# Substitutions in a minibinder against a bacterial DUF5615 domain-containing protein

The target is a bacterial DUF5615 domain-containing protein.

Target sequence: MRIFADENIARSVVIGLRKAGHDVLHALDNMSGATDEQIMATAQKEDRVILTHDHDFGNVLRFPLHEHAGVFILRYRLSEPEHVFAILSSQLSQISFEQINNHVAVFQETEVRIFPLN

Starting binder sequence: NLVIERLFRALARARNRYDFLSVLLDIWLAAIQFRHDGKITDAQYEEIIDRILEIKEDYGLTNDEMRRKVRELIRMMREFVEAN

Modelled complex:
């Protein structure tokens, strides 16, 4: 999957996702200090889903659904990077681009919820 | 409304800040859906989002204060849906 990871995603999670075969750009590598708008613009240009812990990317007035490939908001109870990677990697293997394109997805240990519903 | 009823039940079960933040996330997702379905206006959606951020960013709230503010937010969202 083509992913743009926000600054708040741990580097070890990014490395793990790359090793799992995902194409991951990380804001800390190339865009340290970038605004949410700059991160979204780059993700849009490169057709990448945004991966973040920050709800703000889910604001549909700031970031209209039809303009992005998807926003993944992580809400795990346990924040250790090893935990985050293990669950996230498993959950990513179970979703398709059609489900996530133009949507906001919230990731919790028990489920992935994708909005809006059809 | 089943969505509103589920939000009130989730709030009733909430016991700590993590649970209240989880209810706020559910409210955020419900607002996305209501806007998508035309049940609230853009202005109403923005007011819901602003209120969520206000509550989320206030680290001085006790659990009782946070429950009260989240309950008021669910009531406001219900009123918006009923008005449209």
């Amino acid at each position: 999957m083509r992913i743009f990871a926000d600054e708040n995603i741990a580097r070890s999670v990014v490395i793990g996702l790359r090793k799992a075969g995902h194409d991951v750009l990380h804001a800390l590598d190339n865009m340290s200090g970038a605004t949410d708008e700059q991160i979204m613009a780059t993700a849009q240009k490169e057709d990448r889903v945004i991966l973040t812990h920050d709800h703000d990317f889910g604001n549909v007035l700031r970031f209209p659904l039809h303009e992005h490939a998807g926003v993944f908001i992580l809400r795990y109870r346990l924040s250790e990077p090893e935990h985050v990677f293990a669950i996230l990697s498993s959950q990513l293997s179970q979703i398709s681009f059609e489900q996530i394109n133009n949507h906001v997805a919230v990731f919790q240990e028990t489920e992935v919820r994708i909005f809006p519903l059809n | 409304n089943l969505v509103i009823e589920r939000l009130f039940r989730a709030l009733a079960r909430a016991r700590n800040r993590y649970d209240f933040l989880s209810v706020l996330l559910d409210i955020w997702l419900a607002a996305i859906q209501f806007r998508h379905d035309g049940k609230i206006t853009d202005a109403q959606y923005e007011e819901i989002i602003d209120r969520i951020l206000e509550i989320k960013e206030d680290y001085g709230l006790t659990n009782d204060e946070m429950r009260r503010k989240v309950r008021e937010l669910i009531r406001m969202m219900r009123e918006f849906v009923e008005a449209n």

All structures and effects on binding described here are computed predictions, not measurements.

## Gln33Glu

Once Gln33Glu is made in the binder's second helix, the predicted interaction with the target is undermined. The substitution turns a neutral amide into a negative carboxylate of similar size. Neither design can be placed reliably on the target, so contacts cannot explain the loss. The starting design remains the baseline, the best design so far.

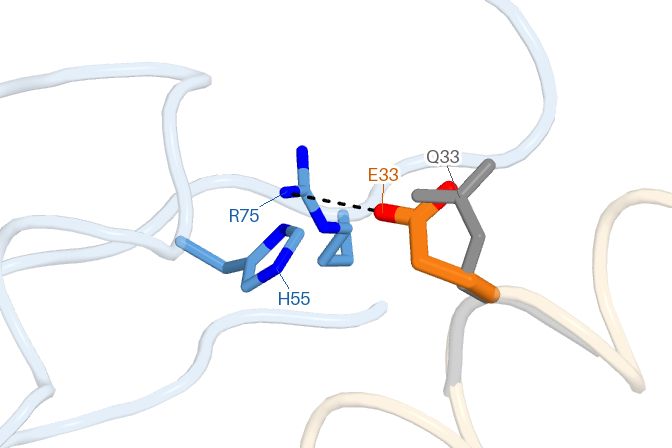
Gln33Glu with target His55 and Arg75, the old binder laid onto the new pose (old side chain gray, new one orange, target residues blue). Each close-up shows one of several predicted models, with close polar atoms joined by dashes; the description keeps to bonds found in a majority of the models.

## Glu46Gln

With Glu46Gln, in the binder's third helix, predicted binding improves over the baseline. The binder now settles into a well-defined position, with Gln46 resting against target Leu61. A neutral amide is plausibly easier to accommodate beside that hydrophobic loop residue than a charged carboxylate. Glu46Gln is carried forward.

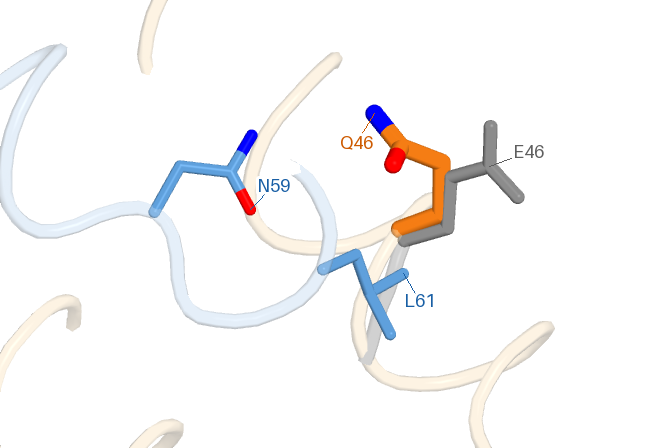
Glu46Gln with target Asn59 and Leu61.

## Tyr18Arg, Glu47Arg and Lys56Ile

Adding Tyr18Arg, Glu47Arg and Lys56Ile to the binder is expected to make binding much weaker. In the baseline, binder Tyr18 lies against target Arg77 and binder Lys56 against target His55, while Glu47 has no consistent partner. The variant has no reliable placement. Extra positive charge may suit this arginine-rich site poorly, but the three effects cannot be separated. None is kept.

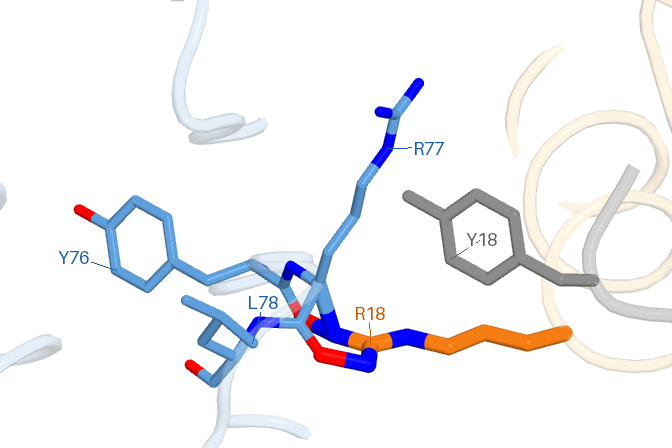
Tyr18Arg with target Tyr76, Arg77 and Leu78.

## Tyr45Arg

Relative to the baseline, Tyr45Arg makes the modeled interaction far weaker. Tyr45, on the binder's third helix, hydrogen-bonds to the backbone of target Val60 and lies against Val60 and Leu61. With arginine, the binding position becomes uncertain. Arginine can donate hydrogen bonds too, but its flexible, charged side chain is probably a poor replacement for a ring on this hydrophobic loop. Tyr45 stays.

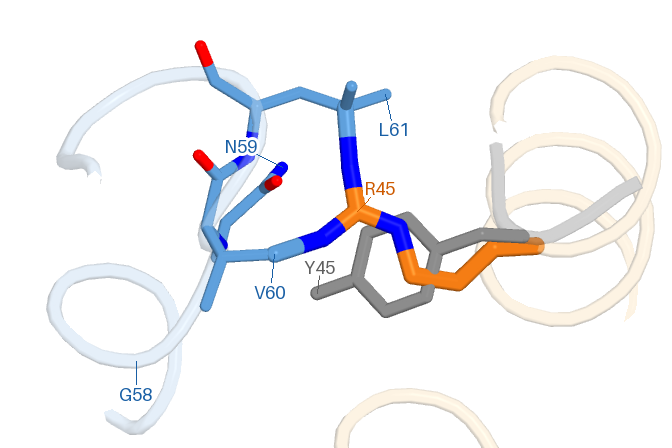
Tyr45Arg with target Gly58, Asn59, Val60 and Leu61.

## Leu21Phe, Tyr45Gln and Lys56Leu

Modeled together, Leu21Phe, Tyr45Gln and Lys56Leu appear to impair binding severely. Beforehand, binder Leu21 grazes target Arg75, Tyr45 holds the target's Val60–Leu61 loop and Lys56 touches target His55. Afterward, no dependable complex emerges. Losing the Tyr45 ring is a likely contributor, given the arginine result, although the other substitutions may share the blame. The baseline stands.

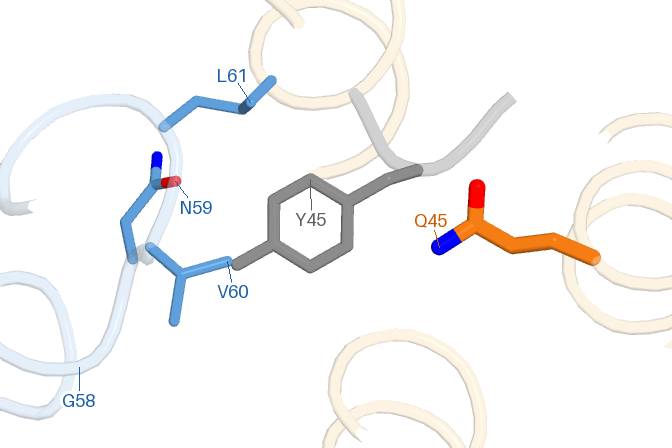
Tyr45Gln laid onto the earlier design's pose, with target Gly58, Asn59, Val60 and Leu61.

## Leu21Ile, Leu29Asn and Gln33Arg

For the variant with Leu21Ile, Leu29Asn and Gln33Arg, the computed result is a large loss of binding. In the baseline, binder Leu29 covers Val106 and Phe115 on the target's strands. Binder Gln33 lies along target Phe115, Pro116 and Leu117 and hydrogen-bonds to the Leu117 backbone. The variant cannot be placed with confidence, perhaps because a short, polar asparagine and a long arginine disturb these neighboring patches. The set is dropped.

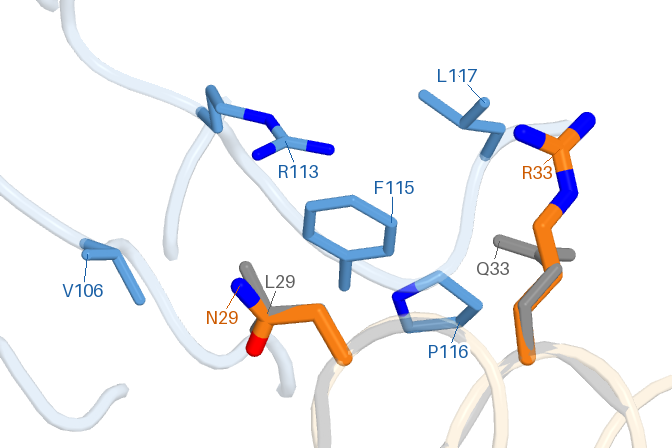
Leu29Asn and Gln33Arg laid onto the earlier design's pose, with target Val106, Arg113, Phe115, Pro116 and Leu117.

## Asp26Glu, Leu29Val and Lys56Leu

Once Asp26Glu, Leu29Val and Lys56Leu are made, the predicted interaction is badly undermined. Binder Asp26 forms a salt bridge with target Arg113 in the baseline, and glutamate keeps the charge but moves it outward. Valine at 29 has less reach toward target Val106 and Phe115, and leucine at 56 removes a charge beside target His55. With no trustworthy structure for the variant, the cause stays open. The baseline is unchanged.

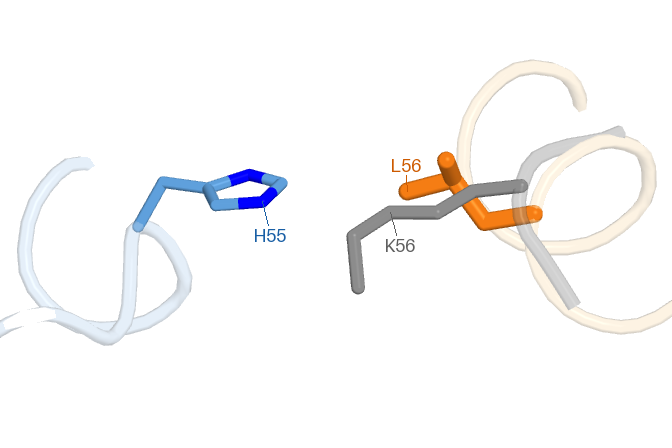
Lys56Leu laid onto the earlier design's pose, with target His55.

## Tyr45Lys

With Tyr45Lys, predicted binding deteriorates sharply from the baseline. The binder loses its defined position, including the tyrosine's hold on target Val60 and Leu61. Lysine's slender chain and charged tip apparently cannot stand in for a broad ring carrying a hydroxyl, much as arginine cannot. Tyr45 is retained.

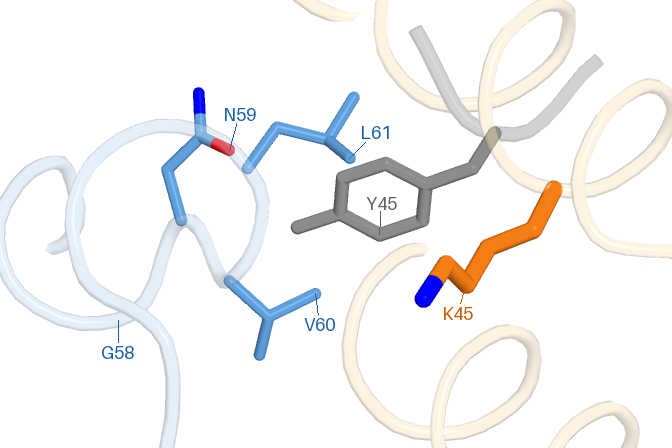
Tyr45Lys with target Gly58, Asn59, Val60 and Leu61.

## Trp28Leu

Adding Trp28Leu to the binder's second helix is expected to make little difference to binding. Tryptophan touches target His55, Asp56, Gly58 and Asn59, whereas leucine reaches only His55 and Gly58. Elsewhere, binder Leu25 gains contact with target His55, Asp26 a salt bridge with target Arg75, and Ile49 contact with target Asn59, while Arg35 leaves target Leu61. These adjustments may offset the smaller side chain. The substitution is not adopted.

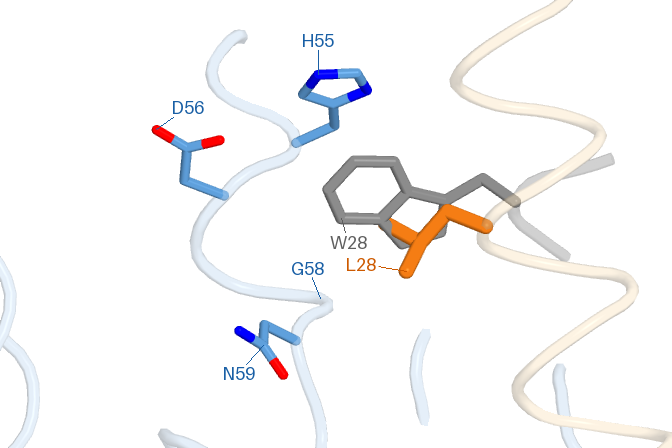
Trp28Leu with target His55, Asp56, Gly58 and Asn59.

## Leu21Phe, Leu29Tyr and Ile49Met

Relative to the baseline, Leu21Phe, Leu29Tyr and Ile49Met make the modeled interaction weaker. Binder Leu21 and Ile49 only brush target Arg75 and Asn59, respectively, while Leu29 sits against target Val106 and Phe115. Larger or longer side chains could crowd the interface, but the variant's placement is too uncertain to show this. None is carried forward.

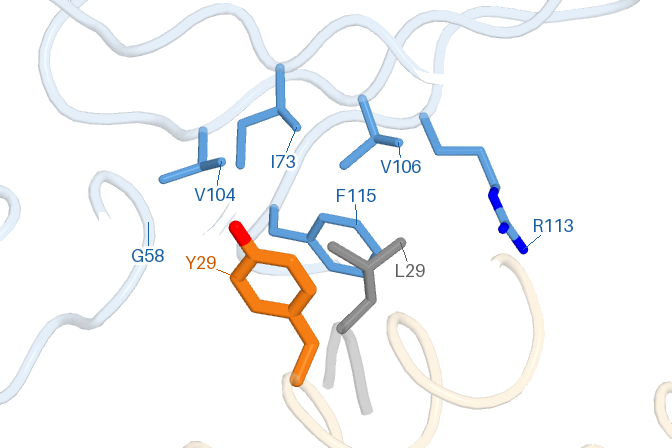
Leu29Tyr with target Gly58, Ile73, Val104, Val106, Arg113 and Phe115.

## Leu29Tyr

Modeled alone, Leu29Tyr appears to impair binding severely. The leucine's fit against target Val106 and Phe115 gives way to a poorly defined complex, suggesting that a rigid aromatic ring is too bulky here. The loss is larger than with Leu21Phe and Ile49Met alongside, a difference the contacts do not explain. The baseline keeps Leu29.

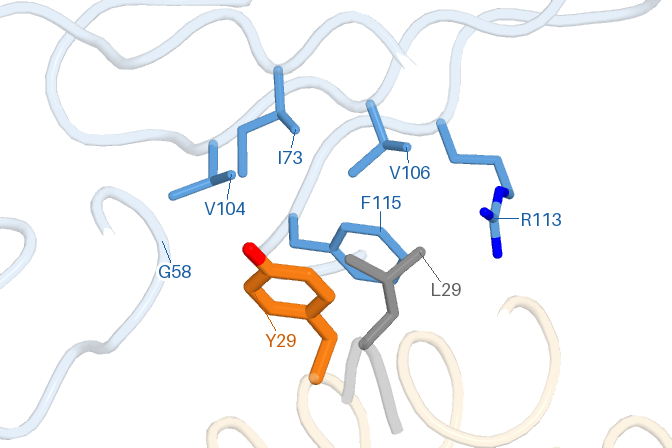
Leu29Tyr with target Gly58, Ile73, Val104, Val106, Arg113 and Phe115.

## Arg35Val

For the Arg35Val variant, computed binding is about level with the baseline. Arg35, on the binder's second helix, leans on target Val60 and Leu61, whereas valine just reaches Val60. Binder Lys56 also gains a hydrogen bond to target His55. Either that bond compensates or the arginine's packing contributes little. Arg35 stays.

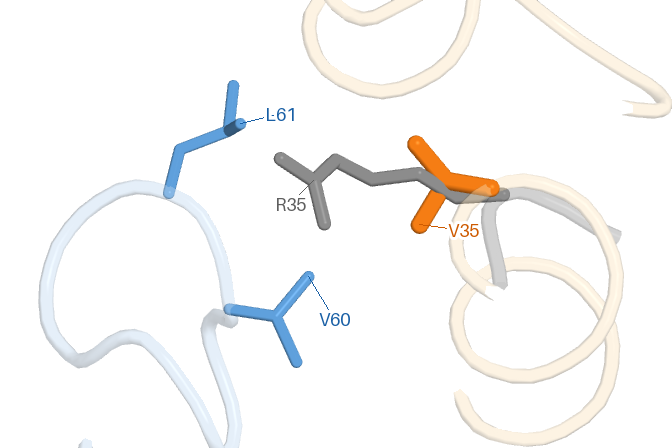
Arg35Val with target Val60 and Leu61.

## Trp28Phe

Once Trp28Phe is made, the predicted interaction is strengthened. Phenylalanine keeps the contacts with target His55 and Gly58 and gives up those with Asp56 and Asn59, while binder Lys56 no longer rests on target His55. Leucine reaches the same residues without a gain, so the contacts alone do not explain the improvement. A compact aromatic ring may simply fit this spot best. Trp28Phe joins Glu46Gln in the baseline.

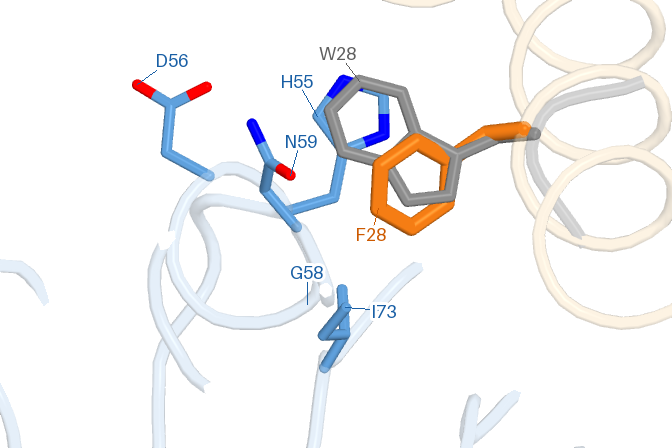
Trp28Phe with target His55, Asp56, Gly58, Asn59 and Ile73.

## Leu21Gly, Asp26Gly and Ile32Phe

With Leu21Gly, Asp26Gly and Ile32Phe, predicted binding deteriorates greatly. The glycines remove the side chains that graze target Arg75 and pair with target Arg113, and they may loosen the binder's second helix. Phenylalanine adds bulk where binder Ile32 meets target Val60 and Val104. Any of these could explain why the variant finds no clear position. All are discarded.

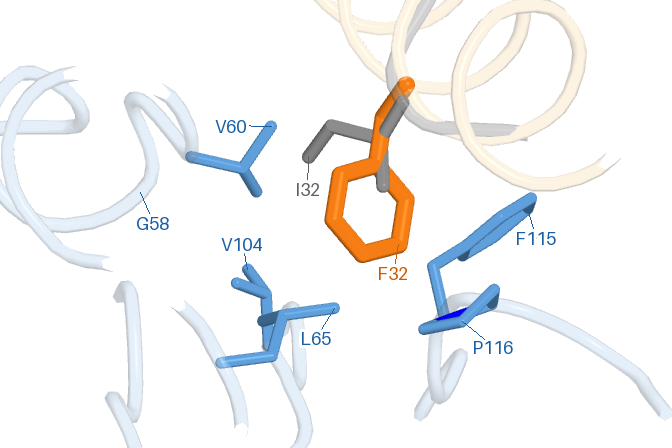
Ile32Phe laid onto the earlier design's pose, with target Gly58, Val60, Leu65, Val104, Phe115 and Pro116.

## Tyr18Arg

Adding Tyr18Arg alone is expected to leave binding about the same. Like tyrosine, the arginine lies against target Arg77. It adds a hydrogen bond to that residue's backbone but also brings like charges together, and these effects may cancel. This suggests that Tyr18Arg does not by itself explain the loss seen with Glu47Arg and Lys56Ile, although the baseline has since changed. Tyr18 is kept.

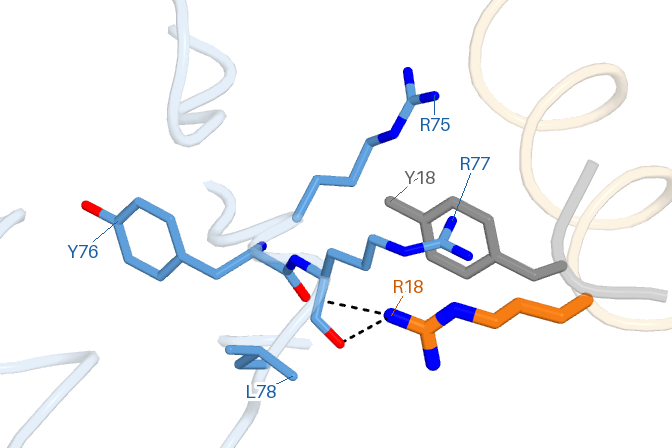
Tyr18Arg with target Arg75, Tyr76, Arg77 and Leu78.

## Leu21Ile

Relative to the baseline, Leu21Ile makes the modeled interaction neither clearly stronger nor weaker. Isoleucine sits more fully against target Arg75 than leucine does, and binder Lys56 regains its contact with target His55. A little more nonpolar contact with a charged residue seems to offer little. The baseline stands.

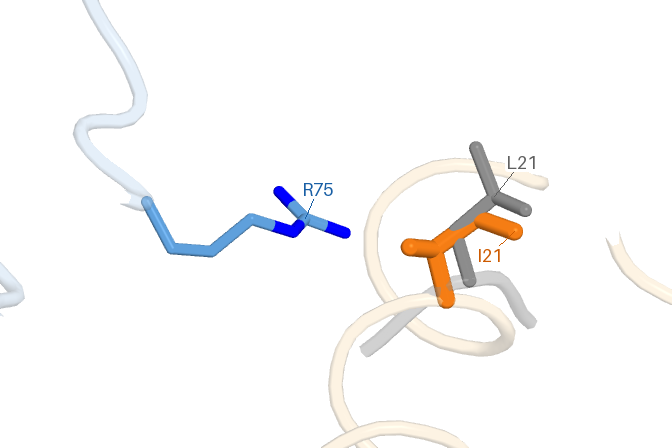
Leu21Ile with target Arg75.

## Asp19Tyr, Leu29Glu and Ile32Met

Modeled together, Asp19Tyr, Leu29Glu and Ile32Met appear to enhance binding greatly. Binder Glu29 preserves the leucine's packing against target Val106 and Phe115 and adds salt bridges to target Arg75 and Arg113. Binder Met32 keeps the isoleucine's contacts with target Val60 and Val104 and extends to Phe115. Binder Tyr19, like the aspartate before it, only skims target Arg77.

Nearby, binder Asp26 switches its salt bridge from target Arg113 to Arg75, and binder Ser22 gains hydrogen bonds to that same Arg75, including through its backbone. Glutamate plausibly suits position 29 because its methylene groups cover the hydrophobic patch while its carboxylate reaches the arginines. Asparagine, valine and tyrosine cannot offer that combination. No variant isolates any of the three substitutions, so the credit belongs to the set, and all enter the baseline.

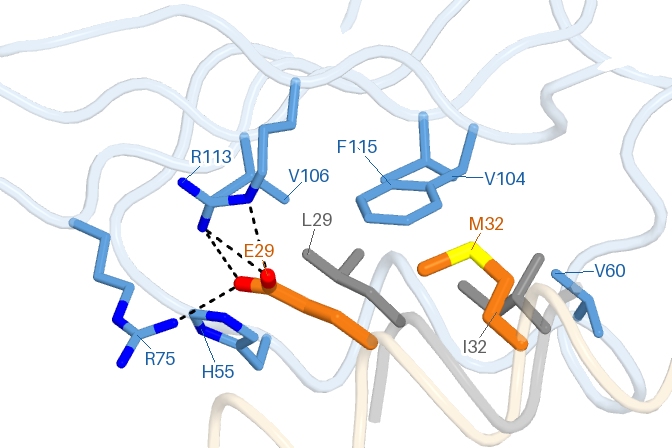
Leu29Glu and Ile32Met with target His55, Val60, Arg75, Val104, Val106, Arg113 and Phe115.

## Tyr45Arg on the updated baseline

For Tyr45Arg in this new setting, the computed result is a large loss of binding. The tyrosine's packing against target Val60 and Leu61 and its hydrogen bond to the Val60 backbone again give way to an unresolved complex. The added salt bridges on the binder's second helix apparently cannot make up for this anchor on the third. Tyr45 stays.

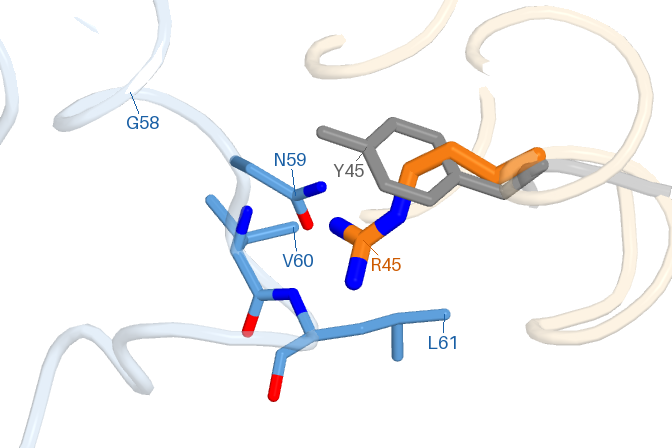
Tyr45Arg laid onto the earlier design's pose, with target Gly58, Asn59, Val60 and Leu61.

## Phe28Leu, Met32Ala and Gln33Asn

Once Phe28Leu, Met32Ala and Gln33Asn are made, the predicted interaction is severely undermined. Each shrinks a binder side chain at the interface. Position 28 loses its ring beside target His55 and Gly58, and position 32 its reach toward target Val60, Val104 and Phe115. The shorter amide at 33 may miss the backbone of target Leu117. The variant has no reliable placement, and the individual costs are unknown. It is not kept.

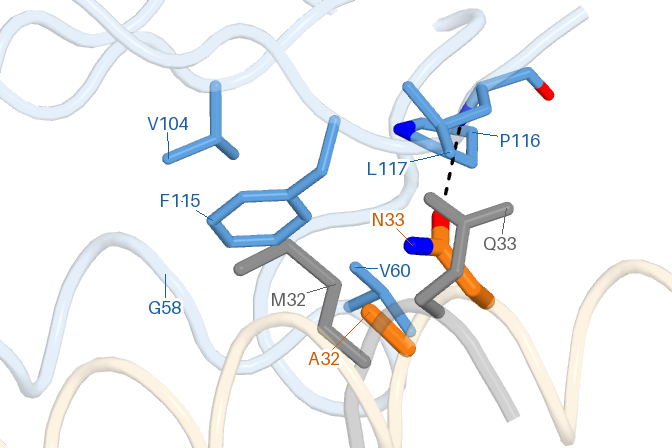
Gln33Asn and Met32Ala with target Gly58, Val60, Val104, Phe115, Pro116 and Leu117.

## Asp19Tyr, Trp28Phe, Leu29Glu, Ile32Met and Glu46Gln together

The best design carries these five substitutions. It is predicted to bind far better than the starting design and has a confidently modeled interface.

Final binder sequence: NLVIERLFRALARARNRYYFLSVLLDIFEAAMQFRHDGKITDAQYQEIIDRILEIKEDYGLTNDEMRRKVRELIRMMREFVEAN

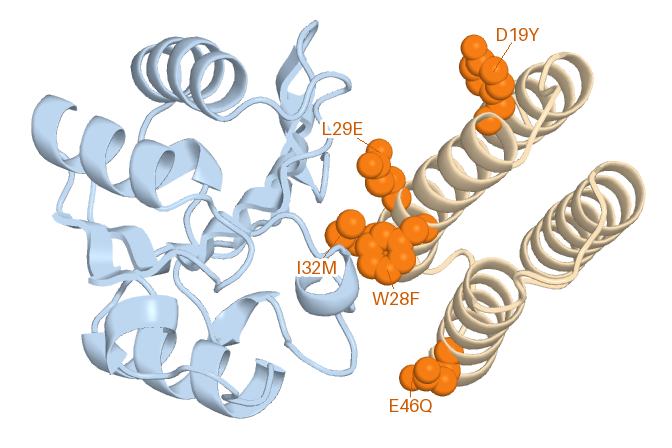
The whole final complex, with the target pale blue, the binder pale orange and side chains that differ from the start as orange spheres.

## What this target wants from a binder

The predictions favor hydrophobic packing bordered by acidic side chains. On the binder's second helix, Glu29 covers target Val106 and Phe115 while pairing with target Arg75 and Arg113, and binder Asp26 and Ser22 also engage target Arg75. Position 28 does best with a compact aromatic ring against target His55 and Gly58. The best design also has a long, flexible nonpolar side chain at 32, spanning target Val60, Val104 and Phe115, and a neutral glutamine at 33 that reaches the backbone of target Leu117.

On the third helix, the predictions most consistently favor Tyr45 against the target's Val60–Leu61 loop, with glutamine preferred to glutamate at 46. Binder positions 18, 21 and 35 tolerate the single substitutions tried.

The predictions argue against arginine or lysine at 45, tyrosine at 29 and, on the starting design, glutamate at 33. Negative charge thus seems useful where a target arginine can meet it. Glycines in the second helix and shortened side chains at its central contacts also fare poorly, although that evidence comes mostly from combined substitutions, and position 28 does accept something smaller than tryptophan.